# Mutating a nanobody against a YcxB-like protein

The target was a YcxB-like protein domain-containing protein from Tenacibaculum.

Target sequence: MEASLKSKKYCIISSERNSYQLDLGHKTIELTFCQLLVLRKKIKYYTSFDKLEKLLNGDNYVLIFLADKSHLLYLDIPHLIELKDLIESIFI

Starting nanobody, numbered sequentially rather than by an antibody scheme: QVQLVESGGGLVQAGGSLRLSCAASGSVDSIVLTGWYRQAPGKERELVAAITFLSGTTYYADSVKGRFTISRDNAKNTVYLQMNSLKPEDTAVYYCAALGDRPNSKYWGQGTQVTVSS

Predicted starting complex, target first:
């Protein structure tokens, strides 16, 4: 079953049972389900309460390796929150 | 641009309840996260609770878990903080804050006073 989920800037397309396409606008990353779970864990770490508290008091960014280090993402905090929101909506 | 207006503060006895409201206007579609901060006299501003726009995931400071609930009404572009079992230590000015989807798009309300008497 194919499905897509969208945010203001990002989209995730499930084209096969174990394949997800993360569309970041100018870049598309294919993830297996296991790689999606790894990304979800990394996102949860960087969106912890302590880091969210700093979000509104300063400017921060994160670097995240995905797809077994085949891709590197540079995300400022607003984009990190948007990506987190999108990924979590998959598991609702 | 986004404007935030807080309401619902006031004086309440310990053990009581209050509900704060944060109404957003303007470019509200740009909001990614809305939260409540508080600042007591002589103390640093601290995050109390936050809610994300897309999934509605909530976050709470340990000091308010189980007592405060953040929620939203998207039709009214309003975020609420339900504060139950209030303690004198909760006395502070409460600020609504929103993070937008563009760099440096951070918005603050003017604050609403909450005073909890013993």
């Amino acid at each position: 079953m194919e499905a897509s989920l969208k945010s203001k800037k990002y989209c995730i397309i499930s084209s096969e049972r174990n394949s997800y396409q993360l569309d970041l606008g100018h870049k598309t990353i294919e993830l297996t389900f296991c790689q999606l779970l790894v990304l979800r864990k990394k996102i949860k770490y960087y969106t912890s309460f302590d880091k969210l508290e700093k979000l509104l008091n300063g400017d921060n960014y994160v670097l995240i390796f995905l797809a077994d280090k085949s891709h590197l993402l540079y995300l400022d905090i607003p984009h990190l929150i948007e990506l987190k929101d999108l990924i979590e909506s998959i598991f609702i | 641009q986004v404007q935030l207006v807080e309401s619902g503060g006031g004086l309440v006895q310990a053990g009581g309840s209050l509900r704060l409201s944060c109404a957003a206007s303007g470019s509200v579609d740009s909001i990614v996260l809305t939260g409540w901060y508080r600042q007591a006299p002589g103390k640093e501003r601290e995050l109390v609770a936050a809610i994300t726009f897309l999934s509605g995931t909530t976050y709470y400071a340990d000091s308010v878990k189980g007592r405060f609930t953040i929620s939203r009404d998207n039709a009214k572009n309003t975020v609420y903080l339900q504060m139950n079992s209030l303690k004198p230590e909760d006395t502070a000015v409460y600020y609504c804050a929103a993070l937008g989807d563009r760099p440096n798009s951070k918005y603050w309300g003017q604050g609403t006073q909450v005073t909890v008497s013993s």

Every structure and change in binding described here was predicted, not measured.

Design 1. Thr52Pro/Asp101Gly changed two loops of the starting nanobody, the initial baseline. Thr52 in CDR2 had hydrogen-bonded to the target's Asp85, and Asp101 in CDR3 had made a backbone hydrogen bond with target Lys9. The design scored below the baseline and could not be placed reliably. Proline lacks threonine's hydroxyl and glycine loosens a loop, so either could have been responsible.

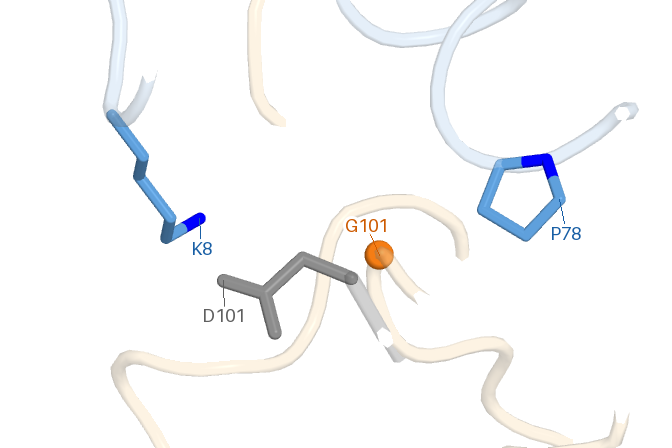
Asp101Gly overlaid on the earlier pose near target Lys8 and Pro78, with the old side chain gray, the new one orange and target residues blue. In every panel, a dashed line is a polar contact in that particular model; the description keeps to bonds found in a majority of the models.

Design 2. Ser55Leu/Tyr59Phe removed two hydroxyls from CDR2. Ser55 had hydrogen-bonded to target Asp85, while Tyr59 had rested on target Leu52 and hydrogen-bonded to Lys84. Predicted affinity was higher, and this became the baseline. Leu55 kept a backbone hydrogen bond to Asp85 and lay along Asp85, Glu88 and Ser89, while Phe59 leaned on Leu52 and Lys84. The binder's Thr57 gained a hydrogen bond to Asp85, though its Lys106 lost a salt bridge to target Asp59. Better nonpolar coverage of the helix probably outweighed the lost polar contacts.

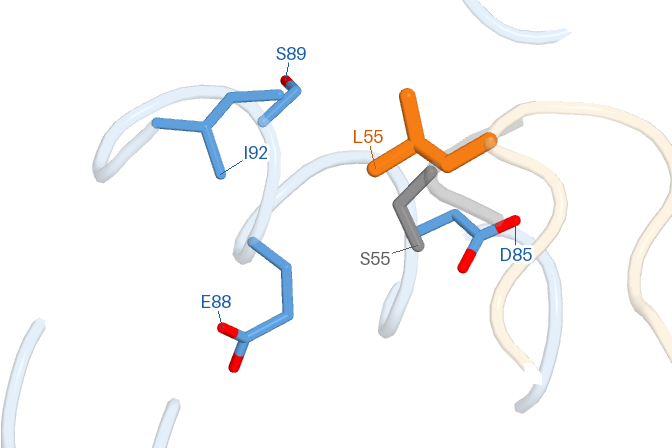
Ser55Leu beside target Asp85, Glu88, Ser89 and Ile92.

Design 3. Val32His/Leu33Pro/Leu55Gln altered CDR1 and CDR2. Val32 had sat against target Pro78, Ile81 and Glu82, Leu33 against Ile81, and Leu55 along Asp85, Glu88 and Ser89. The combination was predicted to weaken binding sharply, and no dependable pose emerged. Two aliphatic side chains had turned polar and proline may have distorted CDR1, but these effects could not be separated.

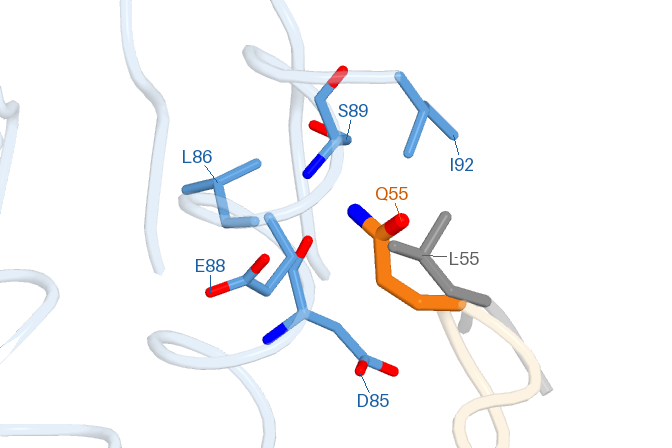
Leu55Gln overlaid on the earlier pose near target Asp85, Glu88 and Ser89.

Design 4. In Leu33Met/Leu54Gly/Phe59Leu, the outgoing Leu33 had touched target Ile81, Leu54 had touched Ser7 and Asp85, and Phe59 had covered Leu52 and Lys84. This scored far below the baseline, with an uncertain binding position. Removing one CDR2 side chain and shrinking another plausibly left too little surface against the target.

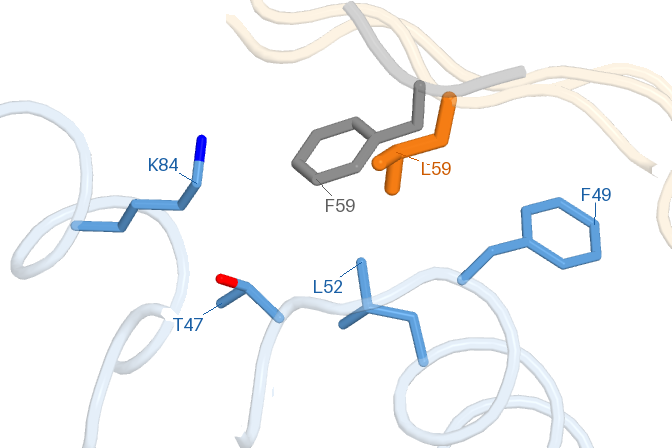
Phe59Leu near target Thr47, Phe49, Leu52 and Lys84.

Design 5. Ser30Lys/Leu55Phe/Gly56Asp combined a CDR1 mutation with two in CDR2. Ser30 had only grazed target Lys8, and Gly56 had grazed Asp85, where Leu55 was firmly seated. Predicted affinity was much lower, and the complex was poorly defined. Like charges may have repelled, since the new lysine was introduced near Lys8 and the new aspartate near Asp85.

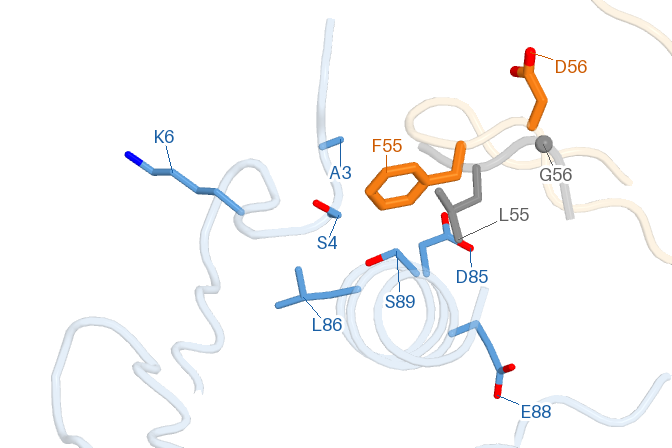
Leu55Phe and Gly56Asp near target Asp85, Glu88 and Ser89.

Design 6. Leu54Thr/Leu55Ile put beta-branched residues side by side in CDR2. Leu54 had contacted target Ser7 and Asp85, and Leu55 had contacted Asp85, Glu88 and Ser89. The design scored about level with the baseline, which was retained. Both new residues touched Asp85 and made backbone hydrogen bonds to it, and Ile55 also reached Ile92. Isoleucine apparently covered the helix much as leucine had.

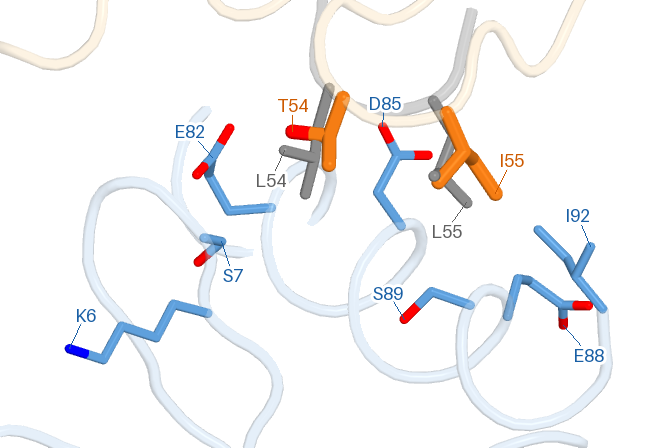
Leu55Ile and Leu54Thr near target Ser7, Asp85, Glu88, Ser89 and Ile92.

Design 7. Val32Phe/Thr57Lys/Asn104Ala touched every CDR. Val32 had nestled among target Pro78, Ile81 and Glu82, Thr57 had hydrogen-bonded to Asp85, and Asn104 had brushed Asp59. The mutations were predicted to weaken binding greatly and gave no trustworthy pose. A ring may have been too large for valine's space, and lysine, despite complementing Asp85 in charge, may have been too long to replace threonine.

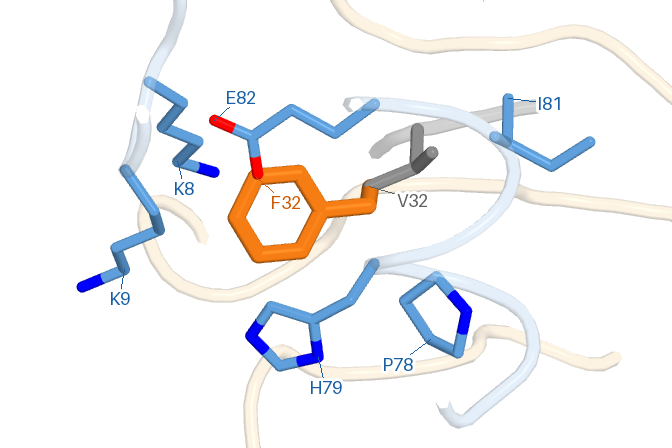
Val32Phe near target Pro78, Ile81 and Glu82.

Design 8. Leu54Met/Leu55Ser replaced the CDR2 leucines lying against target Ser7 and Asp85 (position 54) and Asp85, Glu88 and Ser89 (position 55). The pair scored far below the baseline. Met54 kept leucine's contacts and added Leu86, but Ser55 only hydrogen-bonded to Asp85. The binder also lost hydrogen bonds from Thr57 to Asp85 and from Lys106 to target Gly58. Lost packing at 55 was the likeliest cause, consistent with design 2, although methionine was not tested alone.

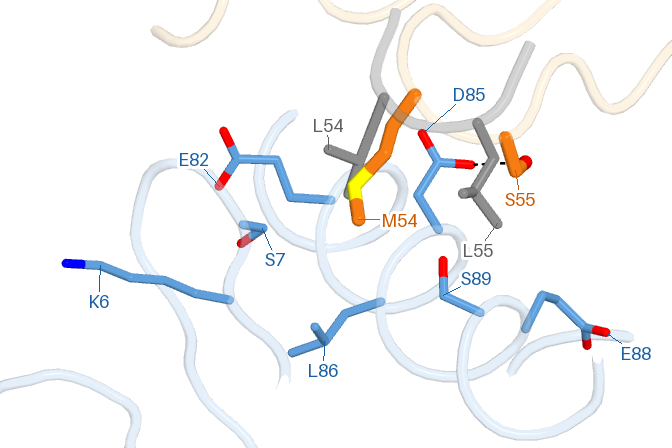
Leu54Met and Leu55Ser near target Ser7, Asp85, Leu86, Glu88 and Ser89.

Design 9. Asp29Val/Leu33Glu/Leu99Met changed CDR1 and CDR3. Asp29 had made a backbone hydrogen bond with target Lys8, Leu33 had rested on Ile81, and Leu99 had lightly touched Leu56, Ile77, Pro78 and Ile81. Predicted affinity fell steeply, and the nanobody's placement was unresolved. Burying glutamate against a hydrophobic patch would be costly, making Leu33Glu a reasonable suspect.

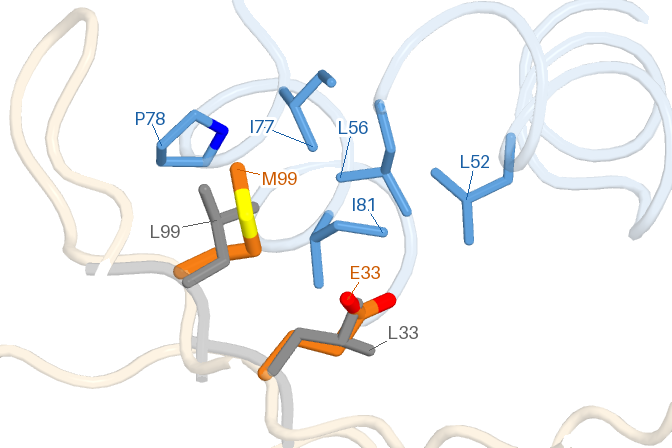
Leu99Met and Leu33Glu near target Leu52, Leu56, Ile77, Pro78 and Ile81.

Design 10. Ser30Tyr/Val32Trp brought aromatic rings into CDR1, where Ser30 had skimmed target Lys8 and Val32 had met Pro78, Ile81 and Glu82. The result scored well below the baseline and lacked a reliable pose. As in design 7, crowding at position 32 was a plausible reason.

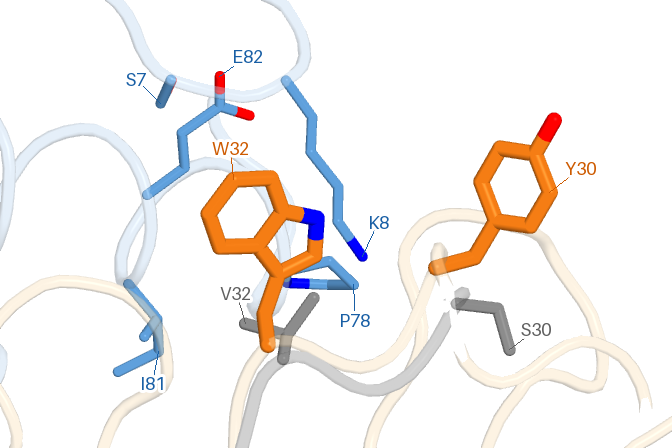
Val32Trp and Ser30Tyr near target Lys8, Pro78, Ile81 and Glu82.

Design 11. Val32His/Thr52Ser/Thr57Asn swapped three beta-branched residues. Val32 and Thr52 had both pressed on target Ile81, and both CDR2 threonines had hydrogen-bonded to Asp85. Binding was predicted to be much weaker, with no clear docking position. Serine and asparagine can still donate hydrogen bonds, so shape may have mattered, either there or at position 32.

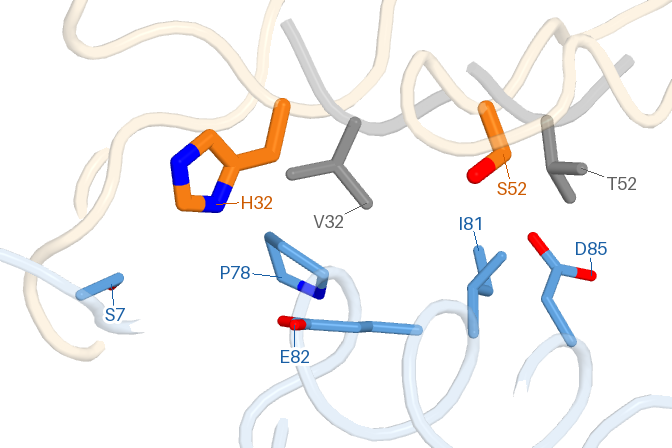
Val32His and Thr52Ser near target Pro78, Ile81, Glu82 and Asp85.

Design 12. Phe53Met/Leu99Ser/Asp101Glu changed residues that had made only light contact: Phe53 in CDR2 with target Lys8, Leu99 in CDR3 with the patch around Leu56 and Ile77, and Asp101 with Lys9 and Pro78. It scored far below the baseline, without a credible pose. Those faint contacts did not explain so large a drop, though the residues may have supported loop shape.

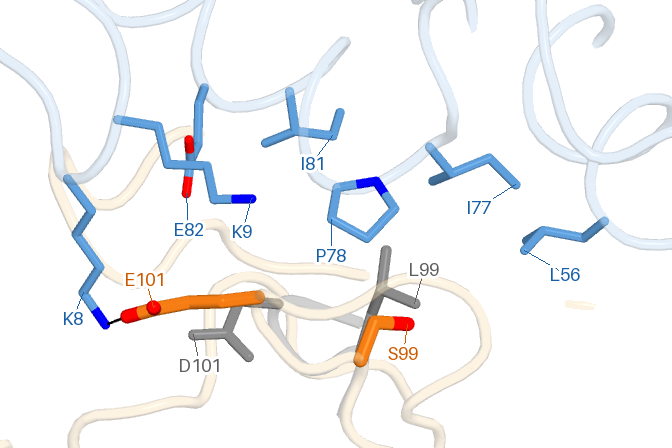
Asp101Glu and Leu99Ser near target Lys9, Leu56, Ile77 and Pro78.

Design 13. Leu54Phe/Phe59Trp enlarged two CDR2 side chains. Leu54 had touched target Ser7 and Asp85, and Phe59 had lain on Leu52 and Lys84. This pair was predicted to strengthen binding and became the baseline. Phe54 rested on Asp85, while Trp59 extended its reach to Phe49 and Ile81 and hydrogen-bonded to the backbone of Thr47. The broader ring may have helped, even though the binder's Leu33 lost contact with Ile81 and its Tyr37 with Leu56.

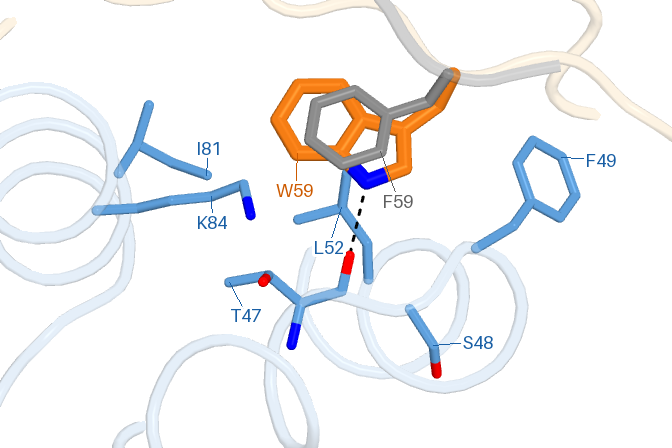
Phe59Trp near target Thr47, Phe49, Leu52, Ile81 and Lys84.

Design 14. Thr57Tyr/Lys106Ile replaced two hydrogen-bonding residues: Thr57 in CDR2 had bonded to target Asp85, and Lys106 in CDR3 to the backbone of Leu56. Predicted affinity was lower than the baseline's. Tyr57 now leaned on Lys84 and Ile106 on Leu56, and both original bonds were gone. At these positions, packing seemed a poor substitute for polar contacts.

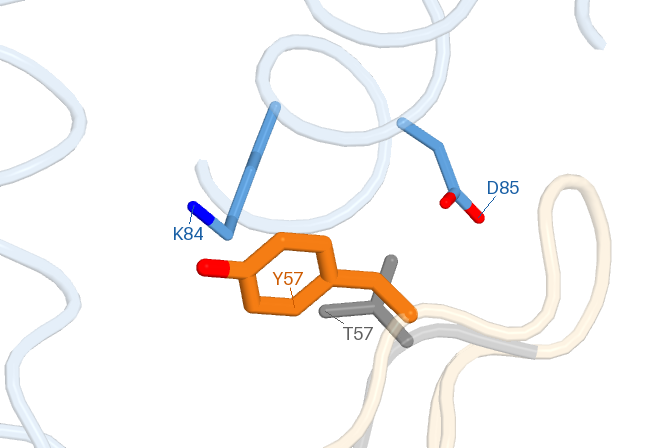
Thr57Tyr beside target Lys84 and Asp85.

Design 15. Thr57Arg/Trp59Val lengthened one CDR2 side chain and shortened another. Thr57 had bonded to target Asp85, and Trp59 had spanned Thr47, Phe49, Leu52, Ile81 and Lys84. The design scored far below the baseline and could not be docked convincingly. Valine probably left much of that surface uncovered, and arginine may have fitted poorly in threonine's place.

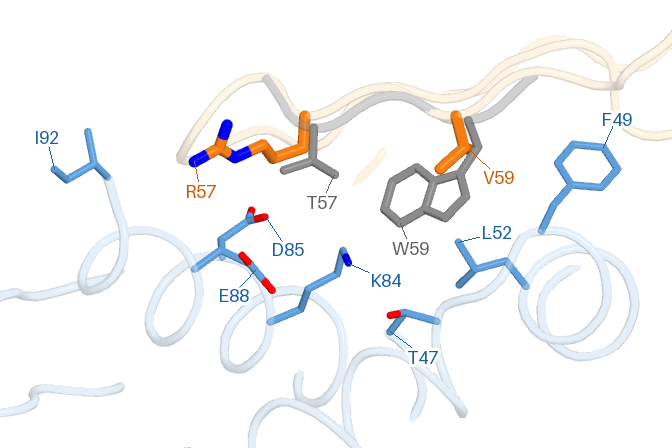
Trp59Val and Thr57Arg near target Phe49, Leu52, Lys84 and Asp85.

Design 16. Trp59Phe/Pro103Asn/Ser105Arg paired a smaller CDR2 ring with two CDR3 mutations. Trp59 had covered the target around Leu52 and bonded to Thr47, Pro103 had rested on Asp76, and Ser105 had made no lasting contact. Predicted affinity was higher, making this the baseline. Phe59 lay against Thr47, Leu52 and Lys84, and the binder's Leu33 regained Ile81. Asn103 merely brushed Asp76 and Arg105 had no stable partner, so their contacts did not explain the gain. Removing proline may have let CDR3 settle differently.

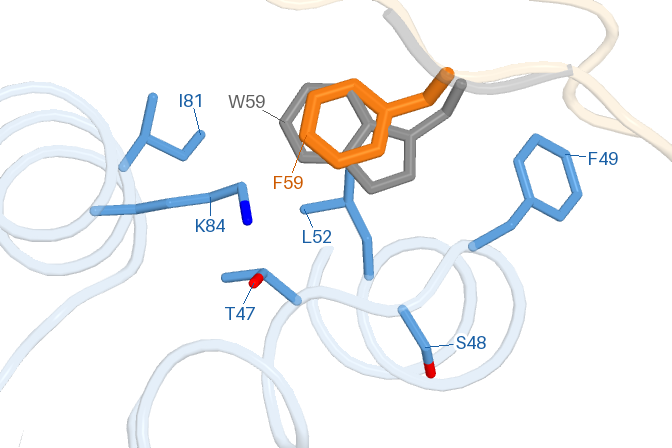
Trp59Phe near target Thr47, Leu52, Ile81 and Lys84.

Design 17. Ser30Asp/Phe54His/Leu99Val made one change in each CDR. Ser30 had grazed target Lys8, Phe54 had rested on Asp85, and Leu99 had by now settled against Leu56, Ile77 and Pro78. The design scored below the baseline. Asp30 and His54 kept similar contacts, but Val99 scarcely reached its patch, and the binder's Val32 and Leu33 lost their packing on Ile81. Thinner hydrophobic contact probably outweighed a new salt bridge from binder Asp101 to Lys8.

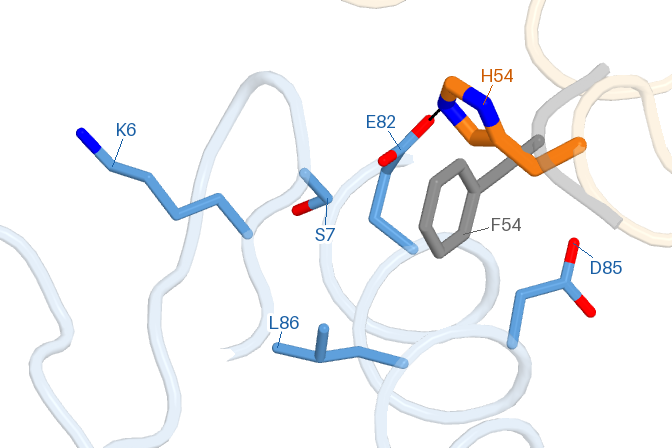
Phe54His near target Ser7, Glu82, Asp85 and Leu86.

Design 16 was the best overall, carrying Leu54Phe/Ser55Leu/Tyr59Phe/Pro103Asn/Ser105Arg relative to the start. Its predicted affinity was far higher than the starting nanobody's, and its interface was modelled with moderate confidence.

Final sequence: QVQLVESGGGLVQAGGSLRLSCAASGSVDSIVLTGWYRQAPGKERELVAAITFFLGTTFYADSVKGRFTISRDNAKNTVYLQMNSLKPEDTAVYYCAALGDRNNRKYWGQGTQVTVSS

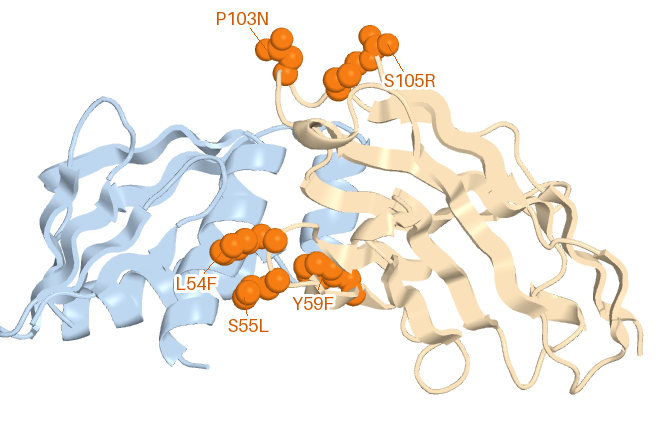
The final complex, with the target pale blue, the binder pale orange and side chains that differ from the start as orange spheres.

The predictions favored a CDR2 built around target Asp85. Binder Thr52 and Thr57 supplied hydrogen bonds, while leucine or isoleucine at 55 covered the helix toward Ser89. Position 54 was more permissive and ended as phenylalanine. Position 59 did best with phenylalanine or tryptophan over target Leu52 and Lys84.

The target's hydrophobic patch of Leu56, Ile77, Pro78 and Ile81 suited the binder's aliphatic Val32, Leu33 and Leu99. Around it, binder Asp29 and Ile31 made backbone hydrogen bonds with target Lys8, and Asp101 with Lys9. Binder Asn104 and Lys106 bonded to the target's backbone, and framework Leu47 and Ala61 rested on target Phe49.

The predictions disfavored rings at binder position 32, proline or charge at 33, smaller residues at 99, polar residues at 55, nonaromatic residues at 59 and replacement of either Thr52 or Thr57. Every mutation came with others, so these preferences remain inferences from combinations.